A binder for this site on a serine hydrolase domain-containing protein from Debaryomycetaceae has a mixed surface to match. Much of it is loop, with aromatic and aliphatic side chains lying among charged groups and exposed backbone, so covering the greasy parts also means taking water away from polar atoms.

The target sequence: MSRGISKVLCLPGYLQSGATFAKKSSGLRKALTKQLGVELDYIDPCQTIESQSELGFPLAATEEESKNVWNSIVESGNNRRWFEHQGPSKNAGLDDSIQYIIDHINNNGPYDGIIGFSQGAAMAIMVTNSLQRMLPAHPPLKIGLFISGFCLTKPSDGNFSSENKERIAEITDLEQYKPEVVFSSDAEKYLKIDDDKGFDTDVILVYGENDSIVPAIRSKYVSTLYPASKVHFVPHDGAHYVPNQKPFVRKIVELFDQKVNEKL

The starting minibinder, 73 residues long: SKLRRLFRLLAQALGGESPEGLKIILEVGREAEKKGYSIAEAVKELFKKFKEEGIELTDIQIVAEAVKRVEGD

A model of the two together, with the target as the first chain:
């Protein structure tokens, strides 16, 4: 009977349309819809990748095949991103993408939760943390599901060499990791929480123990932004993907259901 | 090097699904580094080898993410 979580915004990753994210998350999507009656709103990243040359590599063995792959990406709407990393404190398109999501929430809300994958989870984290500041009339999100998520950070020591970034990425102990990074300057305003005493969003951190694209330590680091009582860790044995296996899906549904019912 | 880092990432992200694919990733990585290939040249060679061997590990999203991570250094 309780409808505490009825509408949830879903943010795809890099080179991923909302439709593709919906397909890649089908086990989770179907379970949340059928078991909890949740409406899932999958949207497209608002920045368009205009040409295949922006990717920086050929998409196939021959130029003709590469053009065909690119045309397929465009036809499916997968030629999209939220931002483009250009330096330790420069993520092109970030401000516009945050504002686009805030405007979408304002026009189509209220939303009770947010789900994001990879780059989309990084956006979901920033939106969750800044929503009350950027859209004061909207209530706080009740739940955030951040799959292979990360904060936009840079080495705290100012050493941006690949060797130093690799050293930091290999740290597995969160307490040793924390002092090695700081927020990217262009993302800091979105990552800070204004009043953590009033923070009422439950945060689910999903990560792959073998994820080489977003190492597990980066996803664990997201926990440091929130009160420990609000963070739920859900690791899996895999790499960089949305898990759809029944035990994983059941765990996520349980967490959503607990927040929906909020038993006293 | 950036090439060595890239092919290590690709081996981890793609190679667990196919022993033949993993072997190709590692082999192309070594050859690309030896010959001084650019990232674009190395990725093209990888996709060429995958096509020649009938290996379906061309995941453009994963490759793009790996390239971005290496070039962000």
């Amino acid at each position: 009977m309780s409808r505490g979580i009825s509408k949830v915004l879903c943010l795809p990753g890099y080179l991923q349309s909302g439709a593709t994210f919906a397909k890649k998350s089908s086990g989770l999507r179907k379970a949340l819809t059928k078991q909890l009656g949740v409406e899932l709103d999958y949207i497209d990243p608002c920045q368009t990748i205009e040409s295949q040359s922006e990717l920086g590599f050929p998409l196939a063995a021959t130029e003709e095949e590469s053009k065909n792959v690119w045309n397929s990406i465009v036809e499916s709407g997968n030629n999209r991103r939220w931002f483009e990393h250009q330096g330790p404190s420069k993520n092109a398109g970030l401000d516009d993408s945050i504002q686009y999501i805030i405007d979408h929430i304002n026009n189509n809300g209220p939303y009770d939760g947010i789900i994001g994958f990879s780059q989309g989870a990084a956006m979901a984290i920033m939106v969750t943390n800044s929503l009350q500041r950027m859209l004061p009339a909207h209530p706080p999100l009740k739940i955030g599901l951040f799959i292979s998520g990360f904060c936009l950070t840079k080495p705290s020591d100012g050493n941006f060499s690949s060797e130093n970034k690799e050293r930091i990425a290999e740290i597995t102990d969160l307490e040793q990791y924390k002092p090695e990074v700081v927020f990217s300057s262009d993302a800091e305003k979105y990552l800070k929480i204004d009043d953590d005493k009033g923070f009422d969003t439950d945060v689910i951190l999903v990560y792959g123990e073998n994820d080489s694209i977003v190492p597990a330590i980066r996803s664990k680091y997201v926990s440091t932004l929130y009160p420990a009582s609000k963070v739920h860790f859900v690791p899996h044995d895999g790499a960089h993907y949305v898990p759809n296996q029944k035990p994983f899906v059941r765990k996520i549904v349980e967490l959503f259901d607990q927040k929906v019912n909020e038993k006293l | 090097s950036k090439l060595r880092r890239l092919f290590r990432l690709l081996a981890q992200a793609l190679g667990g699904e196919s022993p033949e694919g993993l072997k190709i990733i590692l082999e192309v990585g070594r050859e690309a580094e030896k010959k001084g290939y650019s990232i674009a040249e190395a990725v093209k060679e990888l996709f060429k080898k995958f096509k020649e061997e009938g290996i379906e590990l061309t995941d453009i999203q994963i490759v793009a993410e790996a390239v971005k991570r290496v070039e962000g250094d």

Every structure here is computed, and every statement about binding is inferred from those models, with nothing measured.

The first design swaps K to Q at position 68, in the binder's fourth helix, and ends up with better predicted binding. The lysine lies against target Y14 and forms a salt bridge with target E84. Glutamine keeps the Y14 contact, rests against the target's E84 and H85, and hydrogen bonds to E84 and the H85 backbone. These directional bonds seem to be worth more here than the charge pair. The swap is carried forward.

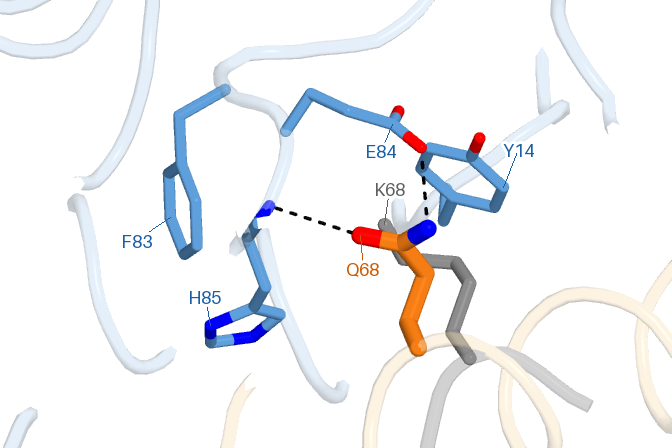
K to Q at position 68, with the old side chain gray, the new one orange, and target Y14, F83, E84 and H85 blue. Dashes in these pictures mark polar contacts in a single prediction; some don't hold up in repeat predictions, and the text doesn't count them.

The design combining Q to L at position 61 with G to T at position 72 is predicted to lower affinity sharply. Binder Q61 hydrogen bonds to the backbone of target Y14, while G72 only grazes the target's H85, G87 and P88. With both swaps, the binder cannot be placed reliably. Leucine cannot make that side-chain bond, and threonine may crowd the end of the helix, but either could be responsible.

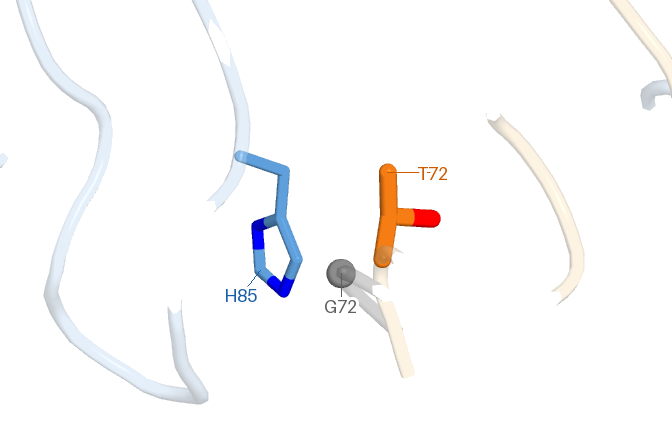
G to T at position 72, beside target H85.

Swapping R to E at position 4 together with Q to K at position 68 greatly reduces modelled affinity. Binder R4 has a salt bridge with target E163, whereas glutamate, now the same charge as that residue, finds no stable partner. Lysine at 68 trades the glutamine's hydrogen bonds for the original salt bridge. That reversal probably explains part of the loss, though position 4 is not changed alone.

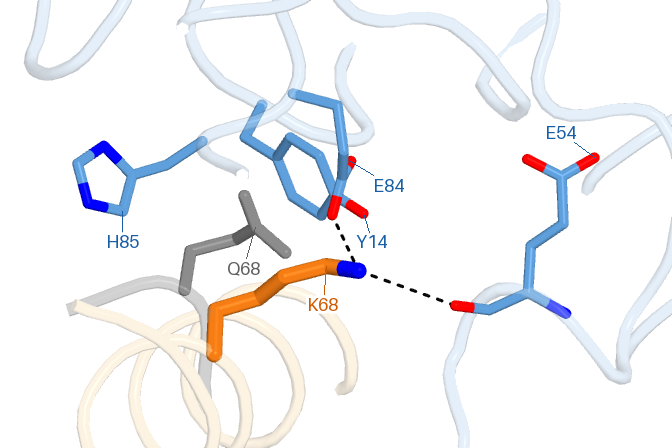
Q to K at position 68, with target Y14, E54, E84 and H85.

With G to E at position 15, in the first helix, the binder is expected to bind worse. Neither residue holds a contact with the target. Elsewhere, binder I60 loses target L59, while binder V43 and F47 pick up target P58 and A61, respectively. These small shifts offer no clear explanation.

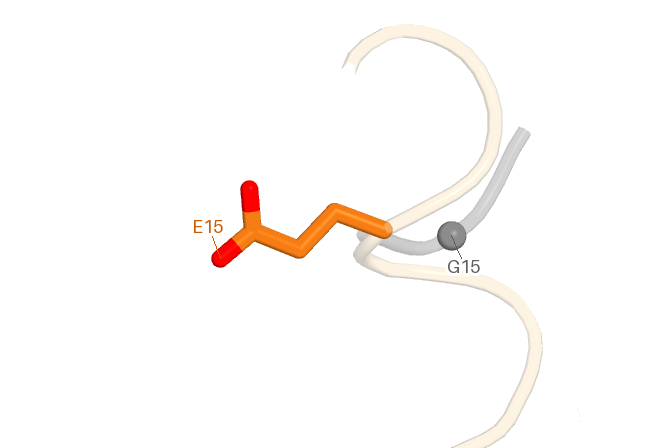
G to E at position 15, with no target residue near enough to draw.

The design with V to E at position 70 comes out as strongly affinity-lowering in the prediction. Neither side chain engages the target steadily, yet along the same helix binder I62 loses target H240 and binder E65 loses target Y14. Perhaps the valine supports the binder's own fold, and a charge there unsettles the fourth helix.

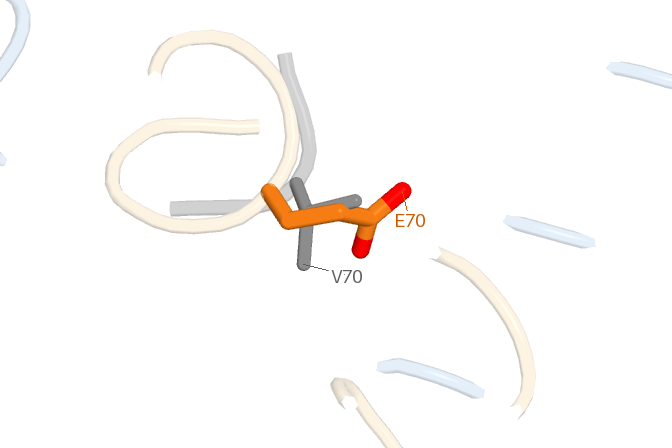
V to E at position 70, with no target residue within drawing range.

The swap of I to L at position 62 is neutral for computed affinity. Both isomers sit against the target's I213 and H240, which suggests that this patch accepts either branching pattern in a hydrophobic side chain of this size. Isoleucine stays.

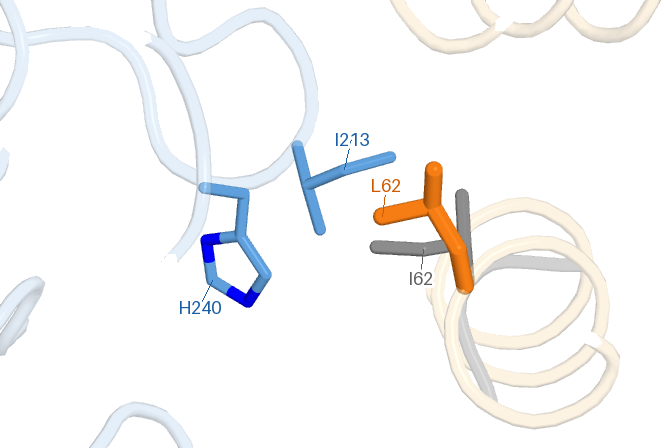
I to L at position 62, with target I213 and H240.

As for K to T at position 2, the binder is predicted to bind about as well as before. Either residue merely brushes target S162, so there appears to be little to gain or lose. The best design so far still carries only Q68 as a change.

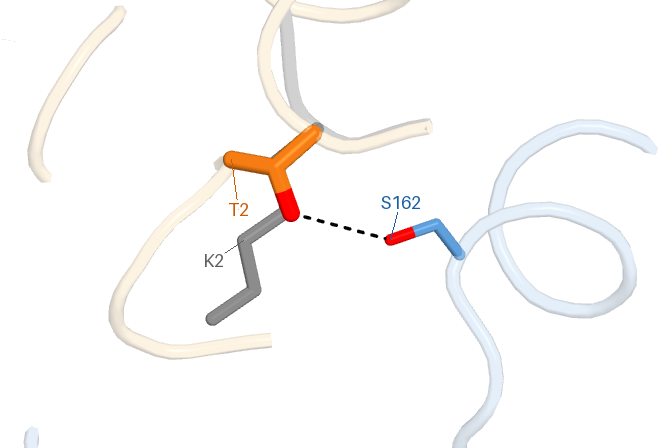
K to T at position 2, near target S162.

The design with F to H at position 47, in the third helix, is modelled as affinity-enhancing. Phenylalanine lies on the target loop at P58, L59 and A60. Histidine hydrogen bonds to the backbone of those residues and nestles against target L59, A60 and A61. A polar ring probably suits this loop because it can cover the surface while satisfying its peptide groups. Binder R8 also gains a salt bridge with target E170. H47 joins Q68 in the best design so far.

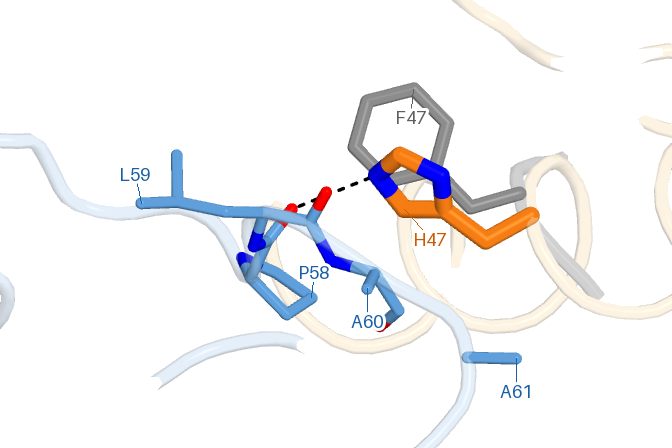
F to H at position 47, with target P58, L59, A60 and A61.

Swapping R to A at position 5 reduces predicted affinity. The arginine sits near the like charge of target K165, but it also leans on target E166. Alanine hardly reaches the target's S162 and E166, and binder D73 loses a backbone hydrogen bond to K165. The lost contacts apparently outweigh any relief from repulsion.

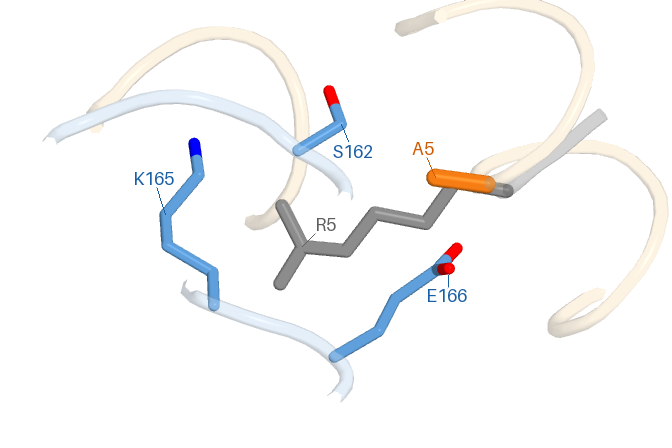
R to A at position 5, with target S162, K165 and E166.

With A to D at position 64, the binder ends up far worse in computed binding. The alanine's methyl group tucks against target Y14 and F57, and with aspartate the model finds no trustworthy arrangement of the complex. A larger, charged group would presumably be both cramped and poorly solvated against those rings.

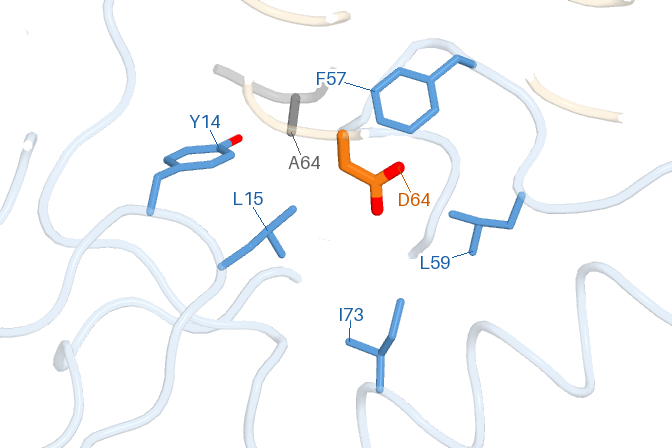
A to D at position 64, among target Y14, L15, F57, L59 and I73.

The design with I to S at position 60 is predicted to be affinity-lowering. Isoleucine presses on the target's F57 and L59, while serine only skims them and the neighbouring L15, V69 and I73. This patch is hydrophobic, and a short hydroxyl side chain likely leaves it underfilled.

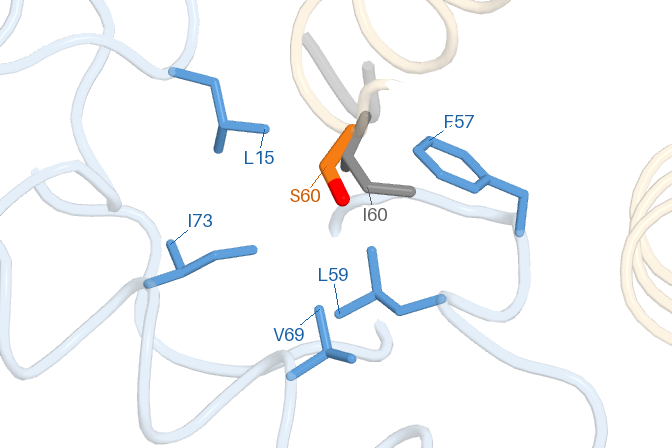
I to S at position 60, with target L15, F57, L59, V69 and I73.

Swapping K to R at position 44 leaves expected affinity about the same. Both long, positive side chains rest on target P58 and seem to do the same job. Binder K48 gains a contact with target A61 to no evident benefit, and the swap is not kept.

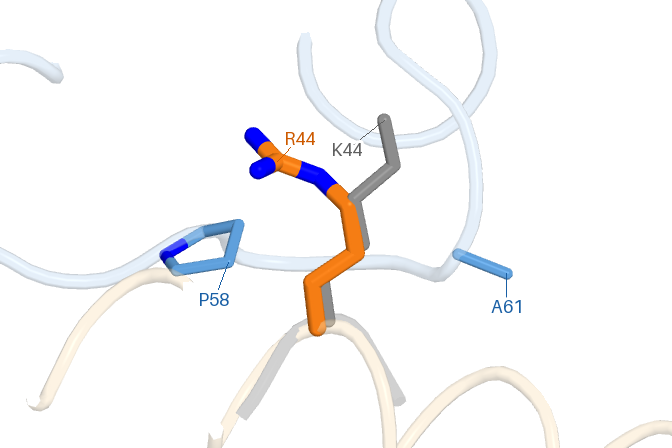
K to R at position 44, with target P58 and A61.

Given I to L at position 60 and I to S at position 62 together, the binder is modelled as binding far worse. Leucine at 60 keeps target L59 but loses F57. Serine at 62 gives up target H240 and scarcely meets I213. The binder shifts on the target, and its Q61 picks up target Q16. Lost hydrophobic contact is a plausible cause, but the two swaps cannot be separated.

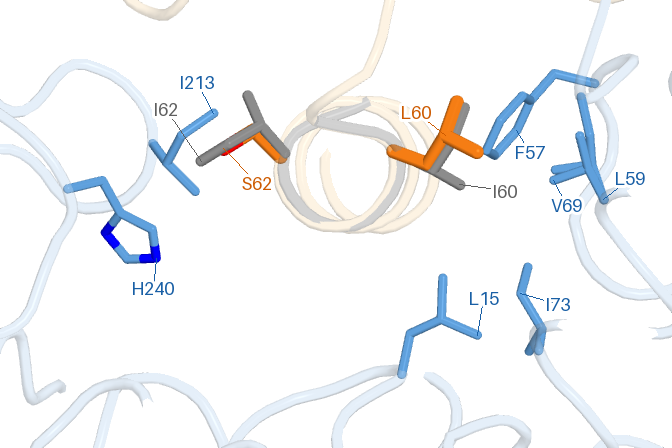
I to L at position 60 and I to S at position 62, with target residues including F57, L59, I213 and H240.

The design with A to I at position 66 is computed to lower affinity steeply. Alanine is only just in reach of target I213, and isoleucine makes full contact with it. However, binder I62 loses target H240, binder L9 loses its backbone hydrogen bond to target S212, and binder R8 loses its salt bridge with target E170. The added bulk may wedge the surfaces apart, at a cost that a new salt bridge from binder D73 to target K165 does not repay.

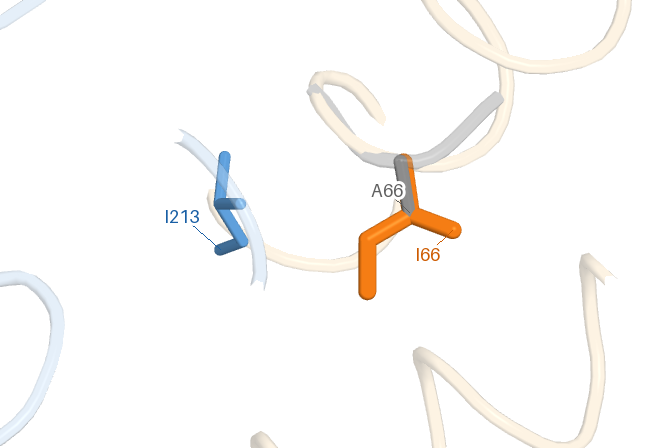
A to I at position 66, beside target I213.

The swap of A to L at position 64 greatly reduces predicted affinity. Where alanine fits against target Y14 and F57, leucine leaves the binder without a dependable placement. Since a hydrophobic replacement fails here as aspartate does, lack of room is the simplest reading of both.

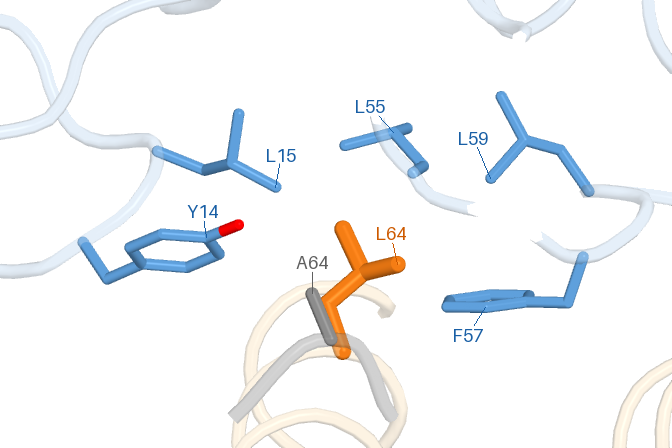
A to L at position 64, among target Y14, L15, L55, F57 and L59.

With L to I at position 9 and V to L at position 63, the binder is expected to bind better. Position 9 retains its contact and backbone hydrogen bond with target S212, and position 63 stays on target F57. Binder Q12 gains a hydrogen bond to the backbone of target N210 and binder Q61 reaches target Q16, although binder I60 comes off F57. The reshaped side chains may seat the helices better, but neither swap can be credited alone. Both are carried forward.

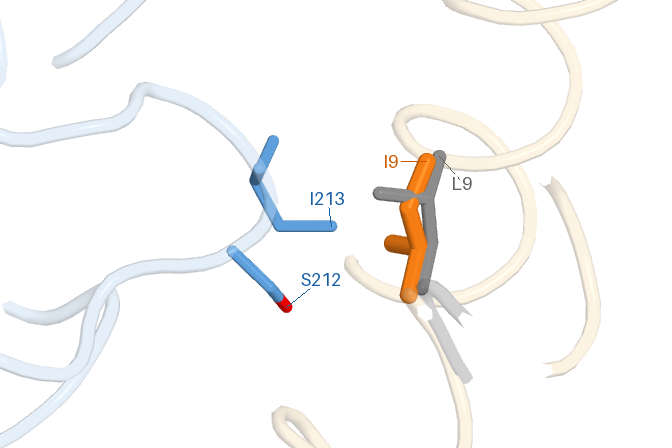
L to I at position 9, with target S212 and I213.

Made on this new background, G to E at position 15 is predicted to be strongly affinity-lowering. Again neither residue has a lasting target contact. Binder D59 gains a salt bridge with target K24, while binder Q12 loses its bond to the target N210 backbone. A loss on both backgrounds suggests that the binder's local conformation may depend on glycine, though the contacts do not establish this.

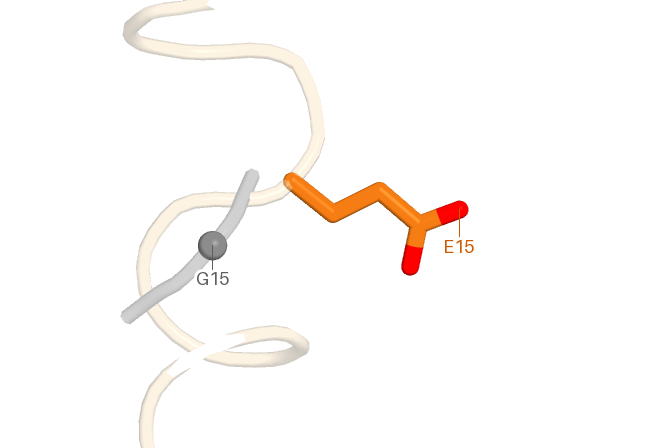
G to E at position 15, with no target residue close enough to show.

Swapping A to P at position 40 is neutral for modelled affinity. Alanine lightly touches the target's G56, F57 and P58, and proline just grazes G56 and P58, so the position seems peripheral. Binder A13 gains a backbone hydrogen bond to target S212 without changing the outcome, and alanine stays at 40.

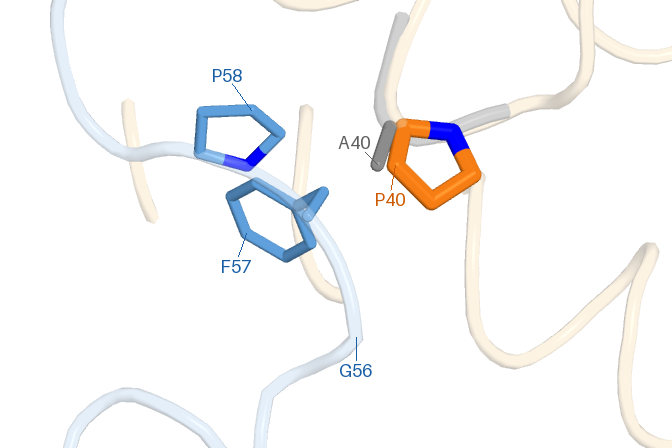
A to P at position 40, with target G56, F57 and P58.

The best design overall combines L to I at position 9, F to H at position 47, V to L at position 63 and K to Q at position 68. It is predicted to bind far better than the starting design, and its interface is modelled with confidence.

Its sequence: SKLRRLFRILAQALGGESPEGLKIILEVGREAEKKGYSIAEAVKELHKKFKEEGIELTDIQILAEAVQRVEGD

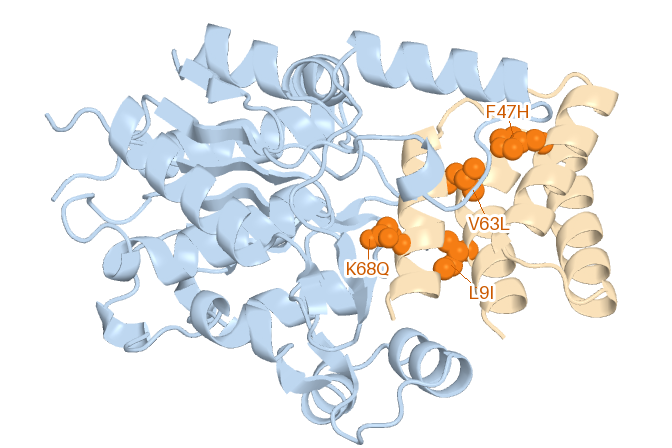
The whole final complex, with the target pale blue, the binder pale orange and the side chains that differ from the start as orange spheres.

The predictions favor a binder whose fourth helix supplies a closely fitted hydrophobic centre. L63, A64 and V67 gather around target F57, with position 64 kept small where it also meets target Y14. Position 62 takes isoleucine or leucine against target I213 and H240, and position 60 does better with isoleucine than serine.

Around that centre, they favor polar side chains that reach the target's backbone: binder H47 at target P58 and L59, and binder Q68 at target H85, with a further bond to E84. In the final model the binder's Q12, Q61 and R69 likewise bond to the backbone of target N210, Y14 and I213, and binder E65 bonds to target S118 and H240, though none of these is tested alone. On the first helix, I9 sits at target S212, and R5 and R8 face target K165 and E166.

The changes to avoid, by these predictions, are extra bulk at binder positions 64 and 66, an acidic residue at 15, 64 or 70, and trimming R5 or I60 to a short side chain.